Scientist: The target is a SnoaL-like domain-containing protein from Mesorhizobium.

Target sequence: MGSLDIAKEGYEAFSRGDMAKFMALCDDDIEWIYYGSVPWAGSFRGQGEVMRFFGILAGAVEIRAFGPDEFIVSEDDVAVTGRTSAQIRSSGAPYENRWAHFMKMRNGKLARFIGYDTTPLTA

Starting binder: MSKEQKIRIYSNNFAIQFNFLVDAIEAVKSDDDLDDEEKEKKLEELRKALLELIKDFIDFLESQ

Folding the sequences together gives this model.
Amino acid sequence: MGSLDIAKEGYEAFSRGDMAKFMALCDDDIEWIYYGSVPWAGSFRGQGEVMRFFGILAGAVEIRAFGPDEFIVSEDDVAVTGRTSAQIRSSGAPYENRWAHFMKMRNGKLARFIGYDTTPLTA
Amino acid sequence: MSKEQKIRIYSNNFAIQFNFLVDAIEAVKSDDDLDDEEKEKKLEELRKALLELIKDFIDFLESQ
Repeated sequence: MGSLDIAKEGYEAFSRGDMAKFMALCDDDIEWIYYGSVPWAGSFRGQGEVMRFFGILAGAVEIRAFGPDEFIVSEDDVAVTGRTSAQIRSSGAPYENRWAHFMKMRNGKLARFIGYDTTPLTA
Repeated sequence: MSKEQKIRIYSNNFAIQFNFLVDAIEAVKSDDDLDDEEKEKKLEELRKALLELIKDFIDFLESQ
């Protein structure tokens, strides 16, 4: 299974809420770093901490639509751009975001994930 | 300039360029005046630029 296929399966698993499948694609010592003016920004090491990242995300917003737009592959690196439409749980306000994700694969697993959300979670 | 100010300025510049390239890719995909070969060539160029932008931004963030 190539790097592009791993990334696509990750997004598909996330979109259907299959977090067991998503975590099975991740290395045990995955490095997960997220940037942006959002509550889920931070540095997360290992699958338990990555689950905490998703907990923070789910606690802050209700996702209405999520998906990748472009996949760009170079060897074991995958860059992905995409969009999220969500509702902020505390206010009910809409949250519309474009994001960039960068993934490095190692031994058929997602070893490093770096994400950036361009839209702050302040409105 | 503080580290926080550098990150804010660089992140804003990244967001501008990122949104421009994503919009350009979408415009090429929907351009009925381009044939498939022209579209693929333009998309390859834009995707390469987008990858370099993302890698440069990641390198900047990691250097902070």

Colleague: All structures and shifts in binding here are computed, not measured.

Scientist: What does a step combining Lys29Asn, Arg47Phe and Ile58Trp do to the binder?

Colleague: Lys29 and Arg47, on its first and second helices, form salt bridges with target Glu70. Arg47 also touches target Ile72, and Ile58 meets target Ile114. The variant ranks far lower, with no reliable pose. Losing both bridges may matter, but the changes can't be separated.

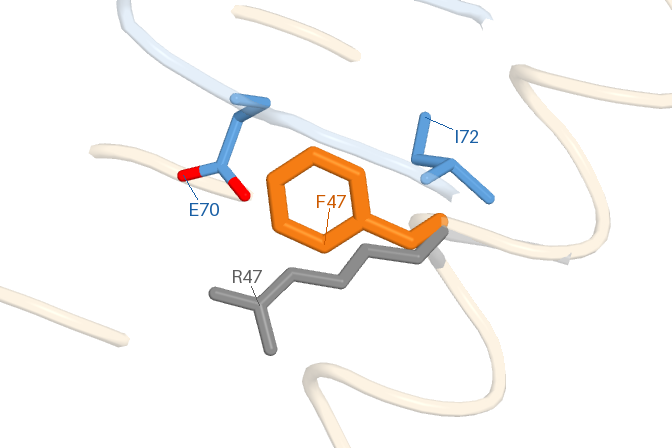
Arg47Phe overlaid on the earlier pose near target Glu70 and Ile72, with the old side chain gray, the new orange and target residues blue. In every panel, a dashed line is a polar contact in that particular model; only those that persist from model to model count as bonds in the text.

Scientist: What about Phe18Ile, Arg47His and Leu50Trp?

Colleague: Besides Arg47, these replace Phe18, which lies against target Thr81, Arg98, Trp99, Ala100 and Thr118, and Leu50, against target Ile72 and Thr81. Predicted affinity is much lower, and the placement is uncertain. Shrinking one central side chain while enlarging another may spoil the fit.

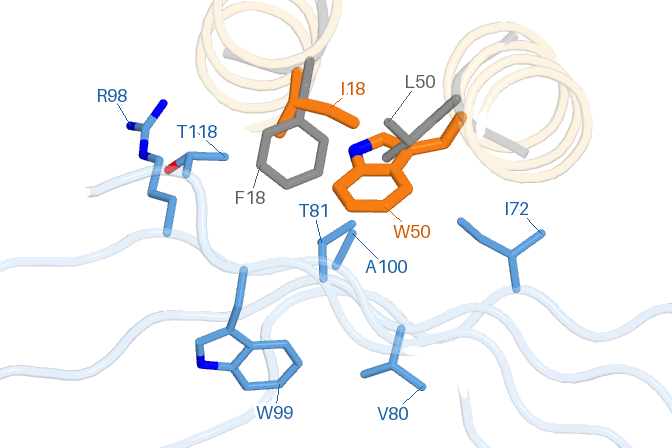
Phe18Ile and Leu50Trp overlaid on the earlier pose near target Ile72, Thr81 and Trp99.

Scientist: And Lys29Leu alone, at the bridge to target Glu70?

Colleague: That is a far poorer predicted binder, without a dependable pose. Leucine has no charge to offer the glutamate.

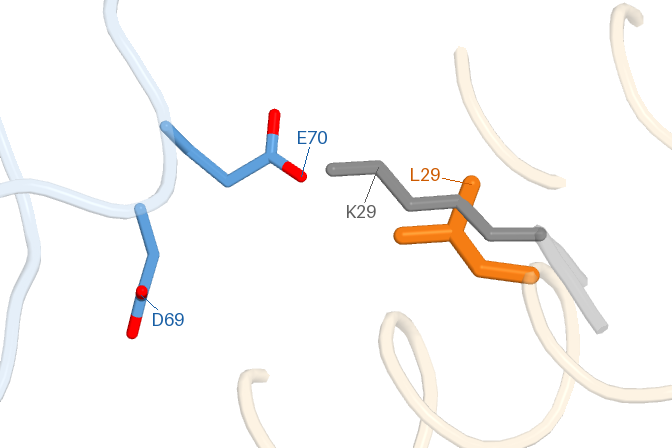
Lys29Leu near target Asp69 and Glu70.

Scientist: How does Asn19Tyr fare?

Colleague: Asn19 hydrogen-bonds to target Arg98, and the change ranks lower. Tyrosine rests against Arg98 and target Thr118 and hydrogen-bonds to the latter, which apparently doesn't repay the lost bond here.

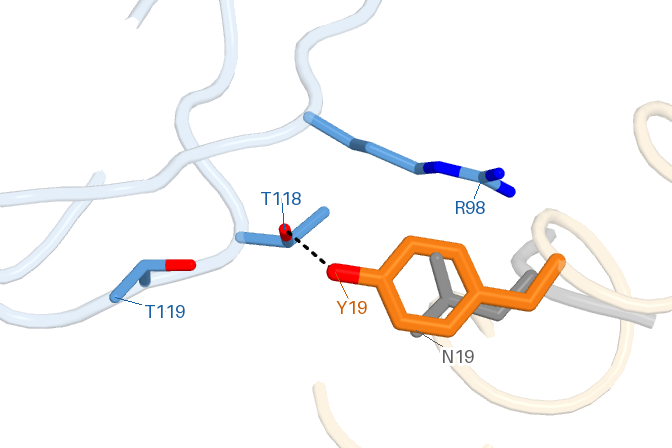
Asn19Tyr near target Arg98 and Thr118.

Scientist: Ile58 touches target Ile114. What happens with Ile58Gln?

Colleague: Predicted affinity is lower, and no clear pose emerges. A polar amide probably suits that hydrophobic patch poorly.

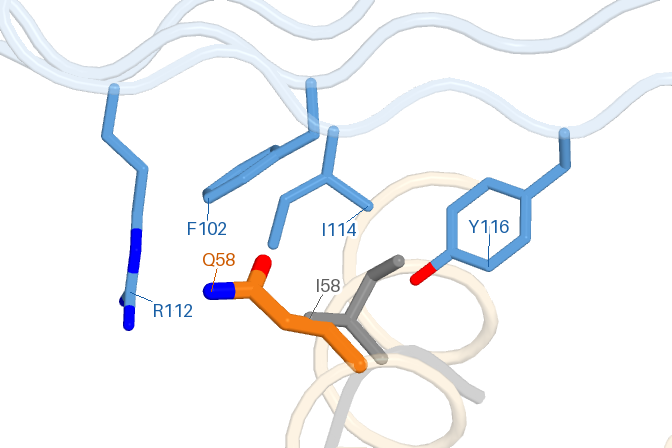
Ile58Gln near target Phe102 and Ile114.

Scientist: And Leu50Ser, over target Ile72 and Thr81?

Colleague: It ranks lower, with an unresolved pose. Serine is likely too small and polar to cover them.

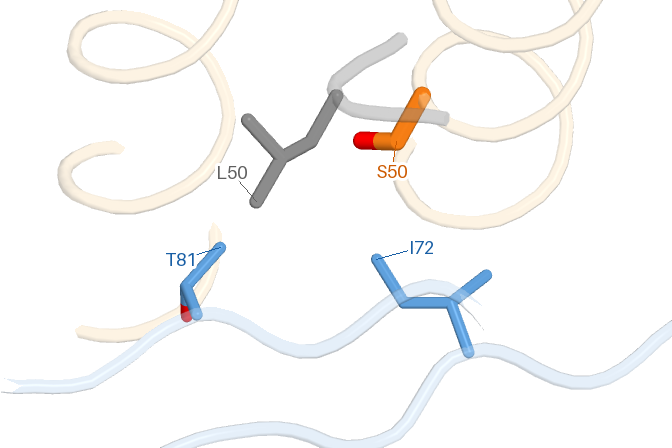
Leu50Ser near target Ile72 and Thr81.

Scientist: What does Lys29Met do opposite target Glu70?

Colleague: It makes a much poorer predicted binder that can't be placed reliably. Methionine approximates lysine's shape, so the missing charge is the likely cause.

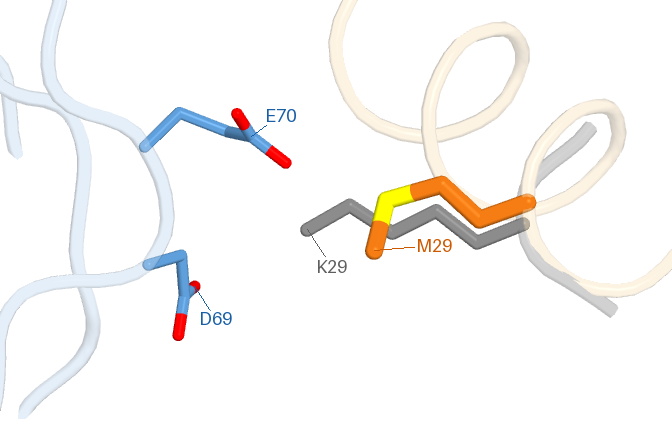
Lys29Met near target Asp69 and Glu70.

Scientist: Take Phe57Lys, Leu61Ile and Glu62Arg together.

Colleague: Late in the second helix, Phe57 touches target Tyr116, Leu61 touches target Tyr35, and Glu62 pairs with target Arg112. This step ranks lower and leaves the pose uncertain. Arginine facing arginine could repel, though any of the changes may contribute.

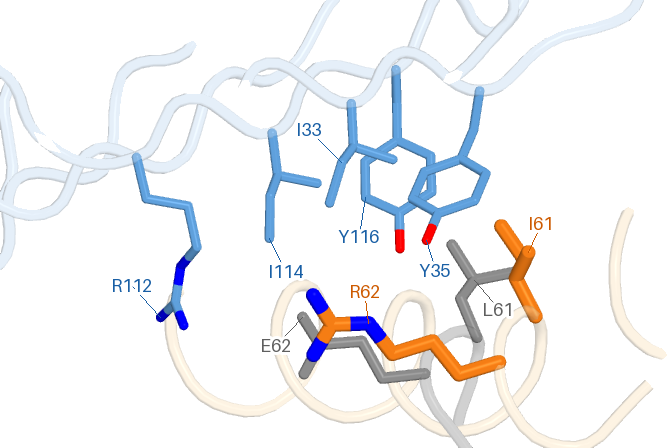
Glu62Arg and Leu61Ile near target Tyr35 and Arg112.

Scientist: What about Ala15Val, Glu26Asp and Ile58Val?

Colleague: Ala15 touches target Thr118 and Ile58 target Ile114, while Glu26 bridges to target Arg83 but lies near the negative target Asp69. Predicted affinity is far higher, so this becomes the template, the design later steps build on. Val15 still meets Thr118, Asp26 keeps the bridge without the like-charge encounter, and Val58 adds target Phe102, although binder Phe18 loses target Trp99. Less repulsion and snugger packing may both help, but no change is isolated.

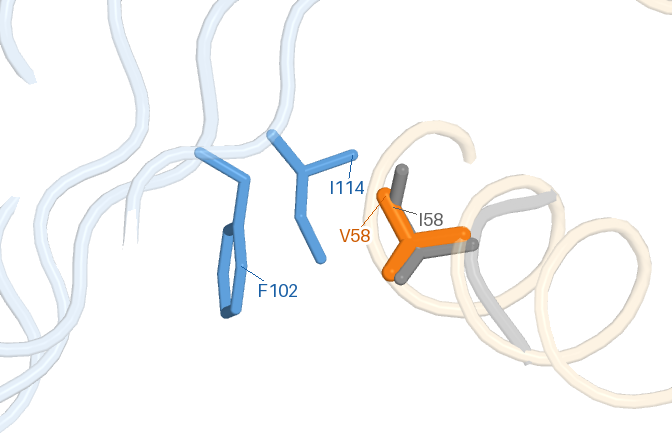
Ile58Val near target Phe102 and Ile114.

Scientist: Back at the leucine on target Ile72 and Thr81, how does Leu50Ile do?

Colleague: It ranks far below the template. Isoleucine keeps Thr81 but loses Ile72, probably because it branches nearer the backbone. As with serine, reach seems to matter.

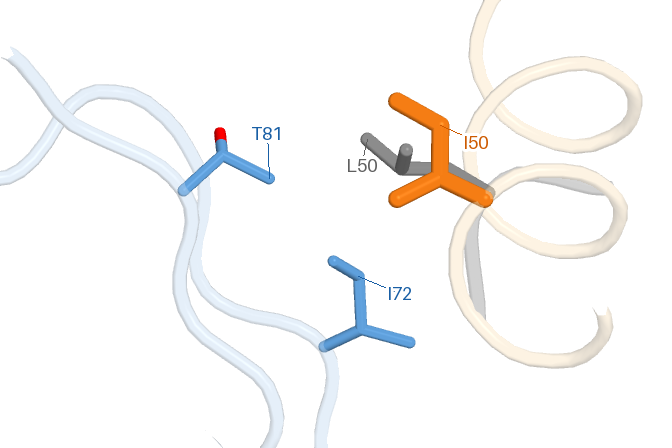
Leu50Ile near target Ile72 and Thr81.

Scientist: And Lys29Arg, again at the target Glu70 bridge?

Colleague: The result is a poorer predicted binder. The bridge survives, so the contacts don't explain the drop.

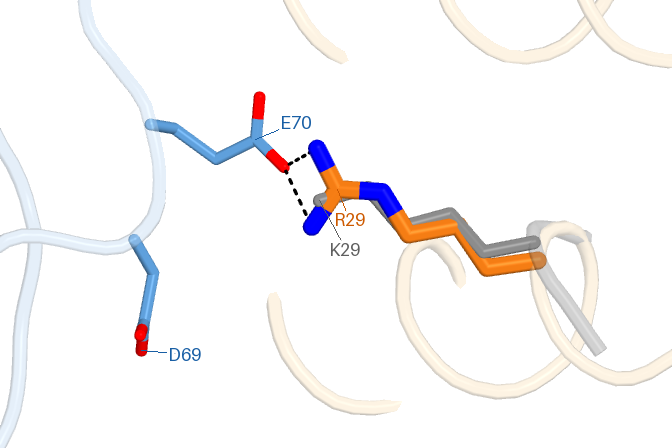
Lys29Arg near target Asp69 and Glu70.

Scientist: What does Asn19Gln do to the hydrogen bond with target Arg98?

Colleague: Predicted affinity is much lower. Glutamine only grazes Arg98 and target Thr118, suggesting that the longer amide is misplaced for bonding. Binder Val22 and Asp26 pick up contacts with Arg98, seemingly without compensating.

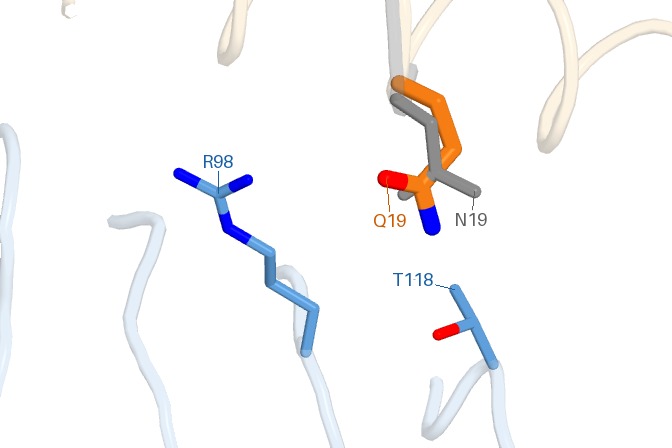
Asn19Gln near target Arg98 and Thr118.

Scientist: How about Val22Thr?

Colleague: Val22, on the first helix, only brushes target Arg83 and Arg98. The variant ranks higher and becomes the template. Threonine hydrogen-bonds to Arg98, binder Asn19 gives up its own bond there, and binder Phe18 regains target Trp99. A hydroxyl on a valine-sized side chain probably suits this charged neighborhood.

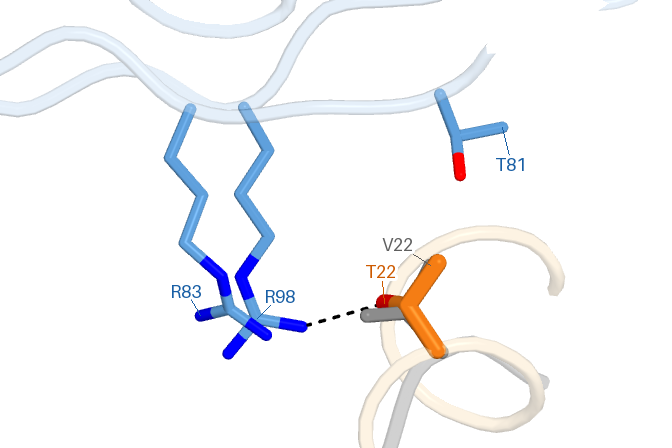
Val22Thr near target Arg83 and Arg98.

Scientist: Suppose a step combines Val15Ala, Thr22Val and Glu62Asp.

Colleague: Val15 touches target Thr118, Thr22 bonds to target Arg98, and Glu62 bridges to target Arg112 while leaning on target Ile114. This is a far poorer predicted binder. Ala15 keeps its contact and Asp62 its bridge, but Thr22's bond and Glu62's packing disappear. Those losses may outweigh new contacts from binder Ser11 to target Tyr116 and binder Phe14 to target Ala100.

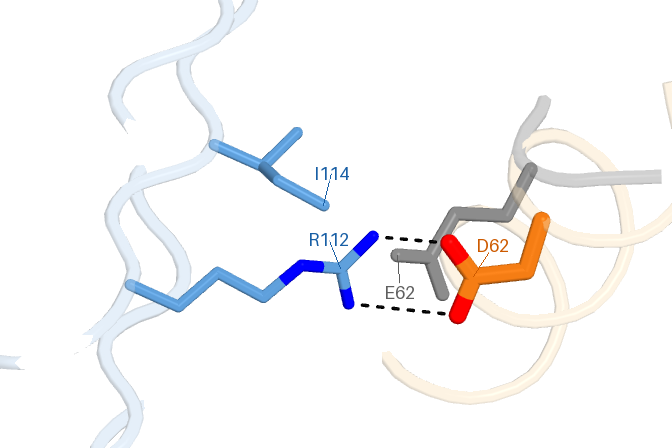
Glu62Asp near target Arg112 and Ile114.

Scientist: And Phe14Tyr, Asp23Glu and Phe57Arg?

Colleague: Both phenylalanines rest on target Tyr116, and Asp23 pairs with target Arg98. The combination ranks much lower. Tyr14, Arg57 and binder Leu61 all touch Tyr116, with Tyr14 also hydrogen-bonding to it and reaching target Thr118. However, Glu23 holds no lasting contact, and binder Phe18 loses target Trp99 and Ala100. Gains at the edge may be costing the center.

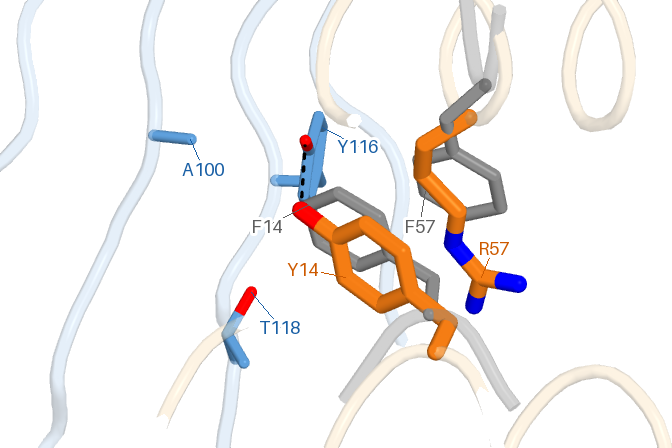
Phe14Tyr and Phe57Arg near target Tyr116 and Thr118.

Scientist: What about Asp23Glu, Lys29Glu and Leu61Phe?

Colleague: The original residues meet target Arg98, Glu70 and Tyr35, respectively. Predicted affinity is far lower, with no trustworthy pose. Glu29 would put like charges together, a plausible but unisolated cause.

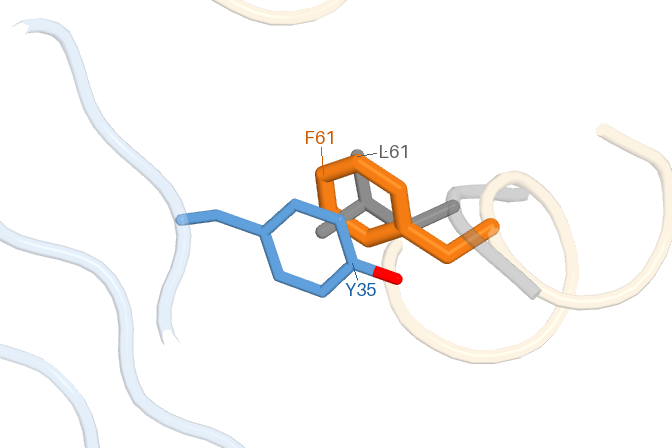
Leu61Phe overlaid on the earlier pose near target Tyr35.

Scientist: How does Phe14Met fare against target Tyr116?

Colleague: It ranks far lower, and its placement is unclear. A flexible chain may substitute poorly for a flat ring against tyrosine.

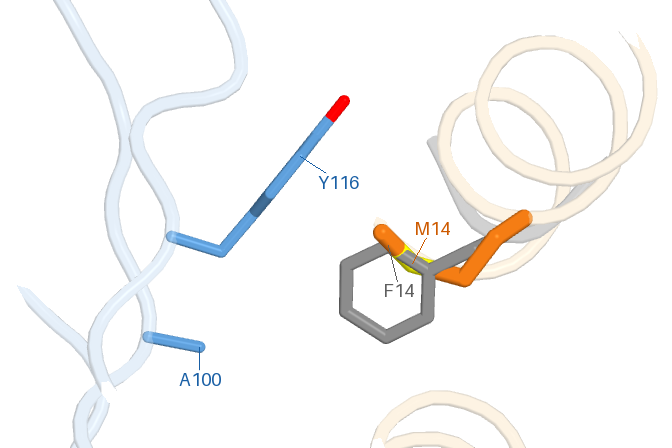
Phe14Met near target Ala100 and Tyr116.

Scientist: And Asn19Tyr on the current template?

Colleague: Asn19 now just skims target Arg98. This time the change gives a better predicted binder and is kept. Tyrosine again lies against Arg98 and target Thr118 and hydrogen-bonds to Thr118, while binder Leu51 and Lys55 gain contacts with target Ser74. With Thr22 bonding to Arg98, replacing asparagine probably no longer sacrifices a bond, though the template also differs elsewhere.

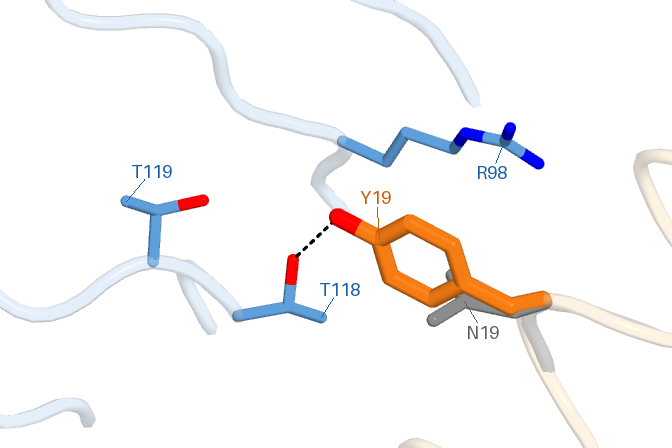
Asn19Tyr near target Arg98 and Thr118.

Scientist: Which design is best overall?

Colleague: That one, which ranks far above the start and has a confidently predicted interface. It carries Ala15Val, Asn19Tyr, Val22Thr, Glu26Asp and Ile58Val.

Final binder: MSKEQKIRIYSNNFVIQFYFLTDAIDAVKSDDDLDDEEKEKKLEELRKALLELIKDFVDFLESQ

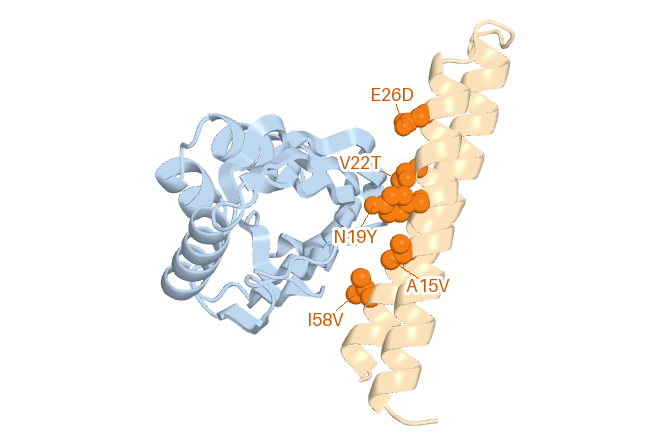
The final complex, with the target pale blue, the binder pale orange and side chains differing from the start as orange spheres.

Scientist: So what does this target want from a binder?

Colleague: The predictions favor well-fitted hydrophobic side chains across its strands. Binder Phe18 covers the area around target Trp99 and Ala100, Phe14 and Phe57 meet target Tyr116, Leu50 spans target Ile72 and Thr81, and Ile54 and Val58 cover target Phe102.

Around that core, they favor complementary charges: binder Lys29 and Arg47 for target Glu70, Asp23 for target Arg98, Asp26 for target Arg83, and Glu62 for target Arg112. Binder Thr22 supplies a hydrogen bond to Arg98, and in that setting Tyr19 does well beside Val15 at target Thr118.

They disfavor removing the charge at binder position 29, placing a polar residue at 50 or 58, and losing the ring at 14. Even conservative changes such as Leu50Ile, Lys29Arg and Asn19Gln rank lower, so shape and reach appear to matter alongside chemistry.